User: The target is the ribonuclease VapC: MFIIETDVIYAVMKREDPLKSRARLILRKARKLYCSSATLVEVLSVLKALGEFESIAPKIGVLGNLPNIGFLPVTPEIADKAARIHLKKQLTFFDSFYAATALALDATLVSSDTAFEGVPGLKYMPISEYVSEVLGESIT

The starting design is a 66-residue minibinder: QNPDKVMLDAAILLFLSEKDATDEHIEEAKAYIEIFKKYPRFKIVVDTLRENLKTLKRLVAEAKAQ

Predicted complex (target, then binder):
Amino acid sequence: MFIIETDVIYAVMKREDPLKSRARLILRKARKLYCSSATLVEVLSVLKALGEFESIAPKIGVLGNLPNIGFLPVTPEIADKAARIHLKKQLTFFDSFYAATALALDATLVSSDTAFEGVPGLKYMPISEYVSEVLGESIT
Amino acid sequence: QNPDKVMLDAAILLFLSEKDATDEHIEEAKAYIEIFKKYPRFKIVVDTLRENLKTLKRLVAEAKAQ
């Protein structure tokens, strides 16, 4: 079970992002991926801070129609775990939710952010490793 | 065409930066509407594409006026 987080979703949504080609490849080729619903909140929060909320927020619901992505709820148990991770300064606020979701489900978190490597018990995979080892795609 | 196969491309079009809008994007949006409108499960996508089409037409017209 693989969980993608905000950096993959955001890279596909933005015109200029270094992850854009890899994010598109992942979303086209992966058989099934999961994403925390907290990603939707983080994307909206970032867009609000950038003054882009009004242009993008009415469109966010179409992400629910992506055929190979499941959106996972933020349960009270996951929120408690995320809060504890964040209080220990292990991760930033939103990243703590992605780690907590992956820990609760014993899932592998796929991300470009190496901060996840330091979280005890978390199965972490870099995006480059997911593309090469799970999708079997070469980067030339 | 299978709507699931083009859903990612439709989402990418919908999240296009306003500064990048072109006539080709207008035609692409029209084509997606014709595909998705055949399938009730994509009602949110169709409604969103129709609103975006209005915005794309305005932005392209404004860009040409400069």

How does it sit?

Reply: Binder helix 1 lays F15 against target M13, I56, K59, V62 and L63, with M7, L8, I12 and L14 extending the binder's contact face. Helix 3 adds I44, V45 and T48 around target V62. Binder D9 and D20 form salt bridges with target R28 and R15, respectively. All structures and effects here are predicted, with no binding measurements behind them.

User: Suppose the binder carries F15E/R41L. Does it bind more poorly?

Reply: Yes, far more poorly in the prediction. Binder F15 gives up its ring for a charge, and loop residue R41, which hydrogen-bonds through backbone to target N65, becomes leucine. No reliable pose emerges, plausibly because burying glutamate is costly.

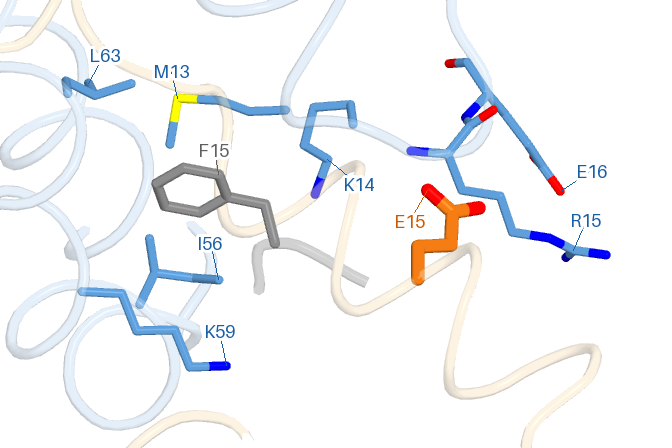
F15E overlaid on the baseline pose, with the old side chain gray, the new orange, and target residues including M13, I56 and L63 blue. Here and below, any dashes link polar atoms that lie close in one sampled model; the description keeps to bonds found in a majority of the models.

User: Is binding diminished in the M7D/F15Y candidate?

Reply: Yes, predicted binding is greatly diminished. Binder M7 normally rests against target N65, L66 and P67. This candidate cannot be placed confidently; both mutations add polarity, which may disturb the packing.

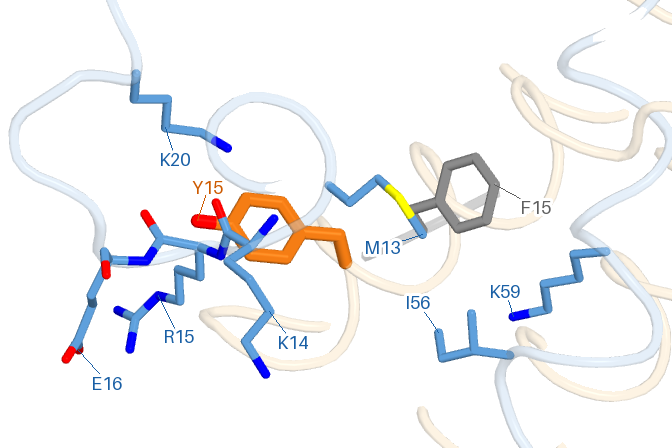
F15Y overlaid on the baseline pose, near target M13, I56 and K59.

User: Summarise the binding consequence of M7F/A61K.

Reply: Reduced predicted binding. The ring at binder position 7 reaches target V62 but leaves P67, and binder L8 loses target L66. Position 61, on binder helix 3, makes no lasting contact either way. Flexible methionine may fit better than a rigid ring.

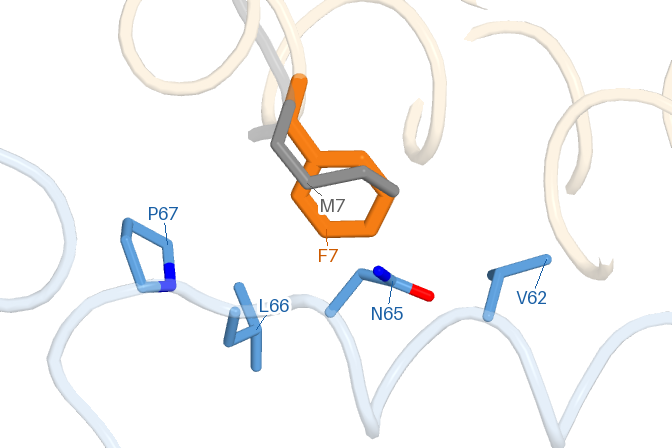
M7F beside target V62, N65, L66 and P67.

User: How does I12Y/D20V affect the thermodynamic favourability of binding?

Reply: It is predicted to stay about the same, so the baseline stands. The tyrosine keeps target R24 and adds target V12, while the valine removes the binder loop's salt bridge to target R15. Gain and loss may cancel.

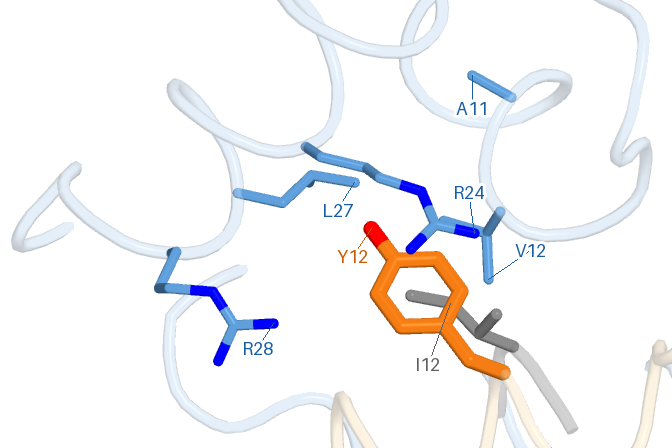
I12Y beside target V12, R24 and L27.

User: Suppose I12Q/S17N is present. Is this a poorer binder?

Reply: Yes, it is expected to be poorer. The glutamine hydrogen-bonds to target R24, but the asparagine only grazes target R15 and E16. Binder D20 loses its salt bridge and binder L8 leaves target L66, perhaps outweighing the new bond.

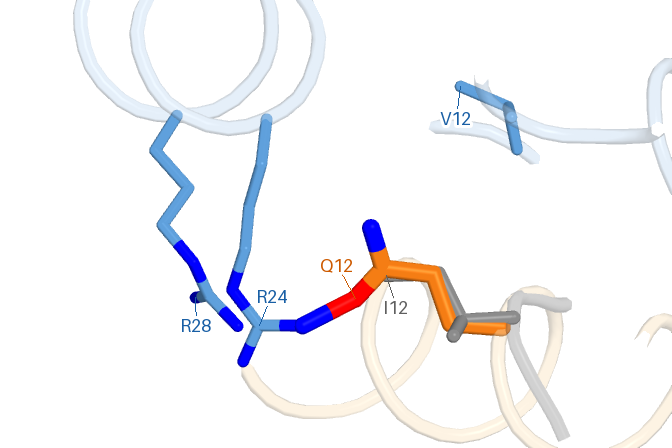
I12Q with target V12, R24 and R28.

User: Is binding diminished with I12V/F15L?

Reply: Yes, modelled binding is diminished. The valine touches target V12 instead of R24. The leucine keeps target M13, K59 and L63 and adds I60, but loses I56 and V62, suggesting that it only partly replaces the ring.

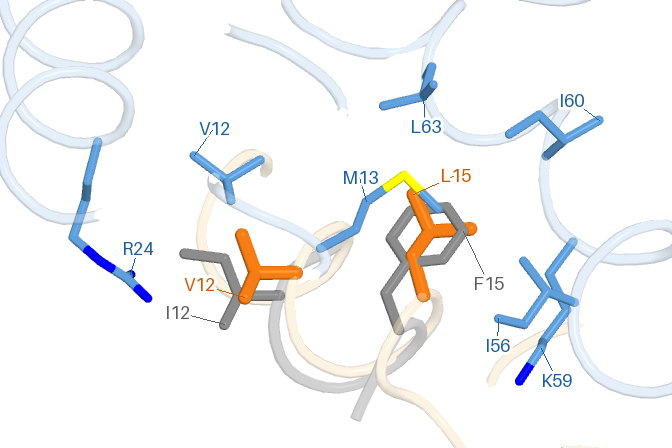
I12V/F15L with target V12, M13, I60 and L63.

User: Summarise what D20W/V45L means for binding.

Reply: Greatly reduced predicted binding, with no dependable pose. Tryptophan cannot keep the salt bridge to target R15, and leucine may crowd helix 3 where binder V45 meets target V62 and N65. Either could be responsible.

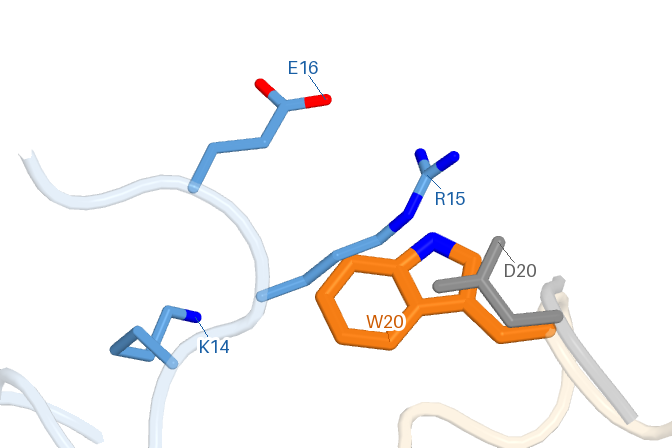
D20W overlaid on the baseline pose, near target K14, R15 and E16.

User: How does I12T/F15V affect the favourability of binding?

Reply: It drops sharply in the prediction. The threonine hydrogen-bonds to target R24, but the valine retains only target M13 from the ring's contacts. New salt bridges elsewhere apparently cannot make up for that lost packing.

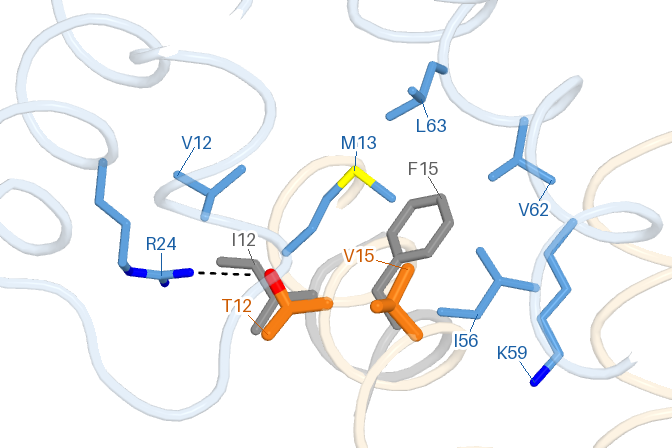
I12T/F15V with target M13, R24 and V62.

User: Suppose the mutations are L14W/F15W. Does binding become poorer?

Reply: Yes, far poorer as modelled. Binder L14 normally lies against target V62 and makes a backbone hydrogen bond to target K59. Adjacent tryptophans may be too bulky here, though no trustworthy pose shows this.

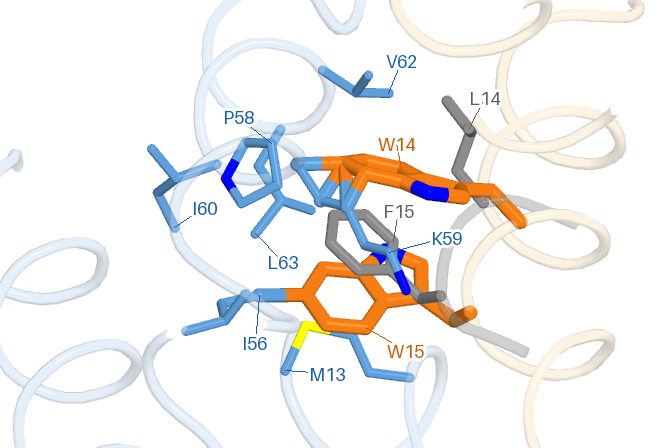
L14W/F15W with target M13, K59 and V62.

User: Is binding diminished in the K37E/R50K candidate?

Reply: No, predicted binding is enhanced, and this becomes the baseline. Neither binder position, on helices 2 and 3 respectively, steadily touches the target before or after, so contacts do not explain the gain.

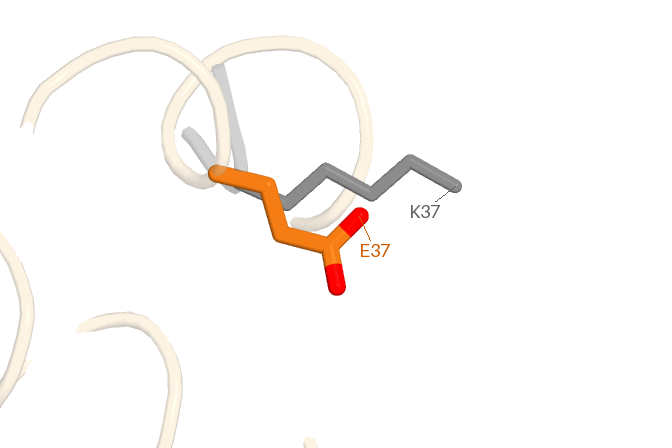
K37E, with no target residue near enough to draw.

User: Summarise the consequence of adding F15R/V45L to that baseline.

Reply: Much weaker predicted binding, without a reliable pose. Arginine brings charge to the binder's main hydrophobic contact, and leucine enlarges the side chain facing target V62 and N65. Both could contribute.

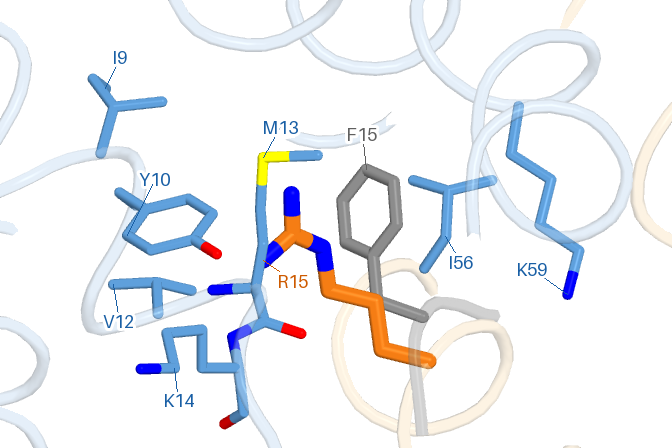
F15R overlaid on the baseline pose, near target M13, I56 and K59.

User: How is the favourability of binding affected by F15W/E18W?

Reply: It is computed to fall steeply. Binder W15 keeps most of the phenylalanine's neighbours, trading target I56 for V12. On helix 1, the baseline's E18 forms a salt bridge with target K59, whereas W18 merely rests against it. Lost charge pairing, added bulk or both may matter.

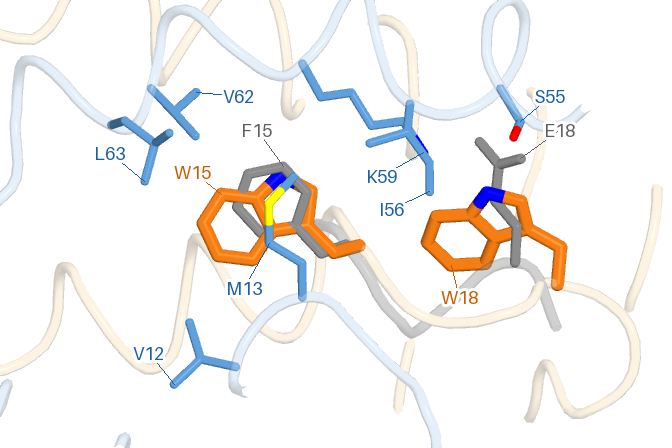
F15W/E18W with target V12, M13, I56 and K59.

User: Suppose F15P/R41A is present. Is the binder poorer?

Reply: Yes, it is predicted to be much poorer, and its placement is uncertain. Proline removes the ring and may distort binder helix 1, while alanine alters the loop that meets target N65.

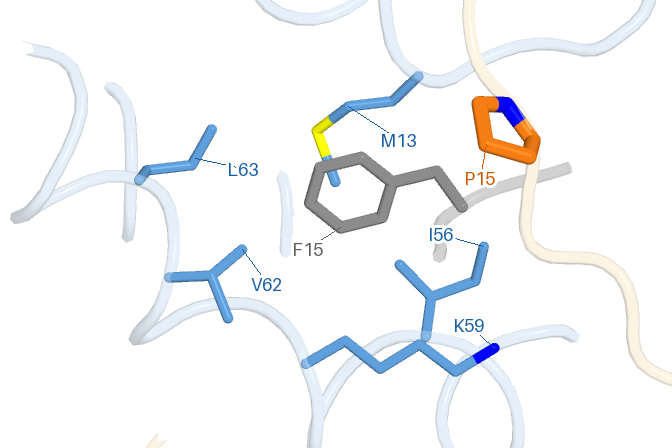
F15P overlaid on the baseline pose, near target M13, V62 and L63.

User: Does M7L/F15M diminish binding?

Reply: Yes, severely in the prediction, leaving no convincing pose. Both side chains remain hydrophobic, which suggests that shape also matters against target L66, M13 or both.

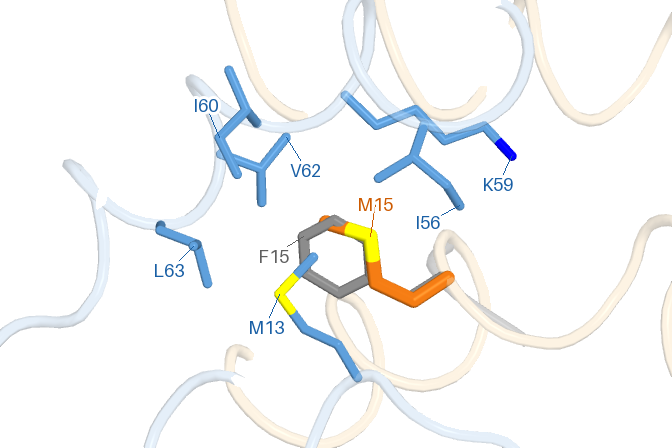
F15M with target M13, I56, V62 and L63.

User: Summarise the effect of F15M/E18Q on binding.

Reply: A large predicted reduction. The methionine gains target I60 but loses I56 and V62, and the glutamine touches target S55 instead of pairing with K59. Binder helix 3 also loses packing around target G61 and V62, suggesting that the disturbance spreads.

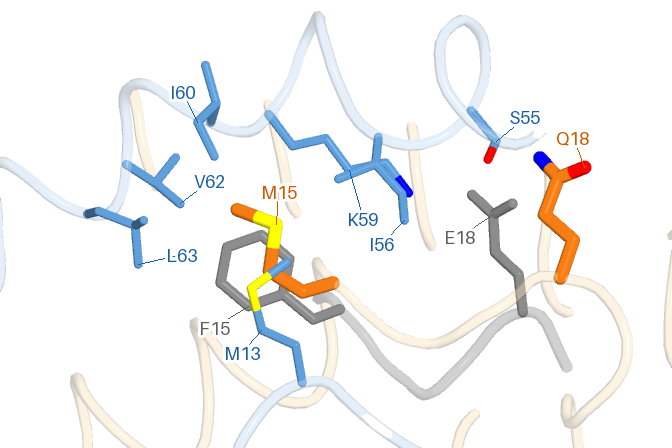
F15M/E18Q with target M13, S55, K59 and I60.

User: How does K5D/L16N affect the thermodynamic favourability of binding?

Reply: It is predicted to rise, and both mutations are kept. Where binder L16 leans on target R15, the asparagine hydrogen-bonds to the backbone of target V12 and R15. Earlier on helix 1, binder K5 has no steady contact, while aspartate just brushes target R28. Binder L8 and D9 also engage target R24. The hydrogen bonds and a better charge match may both help, but neither mutation appears alone.

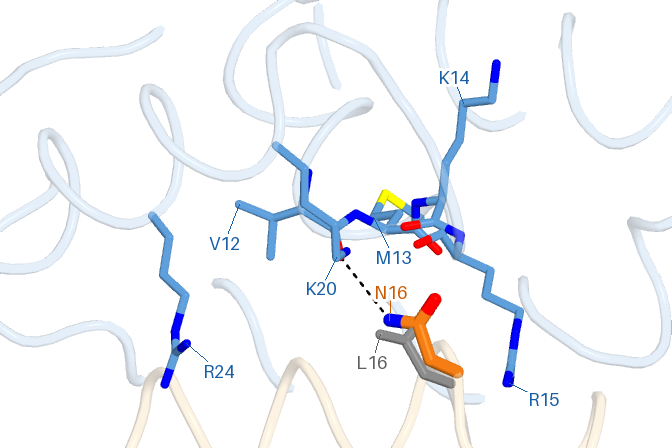
L16N with target V12, R15 and R24.

User: Which design comes out best overall?

Reply: The one carrying K5D/L16N/K37E/R50K, predicted to bind far better than the start: QNPDDVMLDAAILLFNSEKDATDEHIEEAKAYIEIFEKYPRFKIVVDTLKENLKTLKRLVAEAKAQ

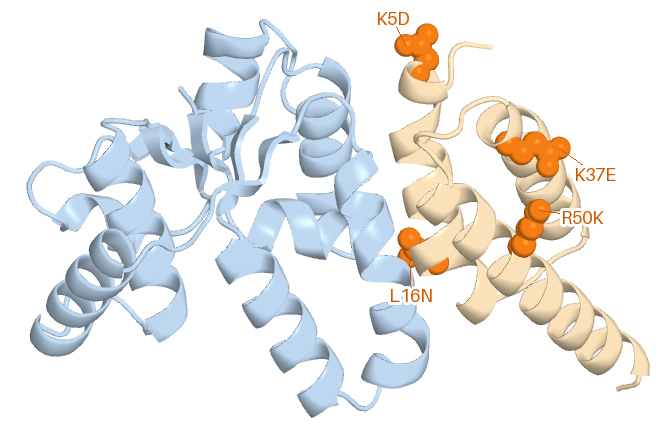
The whole final complex, with the target pale blue, the binder pale orange and the mutated side chains as orange spheres.

User: What does this target want from a binder?

Reply: The predictions favour a closely fitted hydrophobic centre: binder F15 against target M13, I56, K59, V62 and L63. Every candidate replacing it fares worse, though each also carries another mutation. Around it, the favoured binder keeps flexible M7, aliphatic L8, I12, L14, I44 and V45, small T48, and R41 and F42 beside target N65.

At the edges, the predictions favour acidic binder residues D9, E18 and D20 facing target R24, K59 and R15, respectively, and a hydrogen-bonding amide at binder position 16. They argue against charge, proline or a different shape at position 15, against giving up the salt bridges, and more tentatively against extra bulk at binder positions 7, 14 and 45.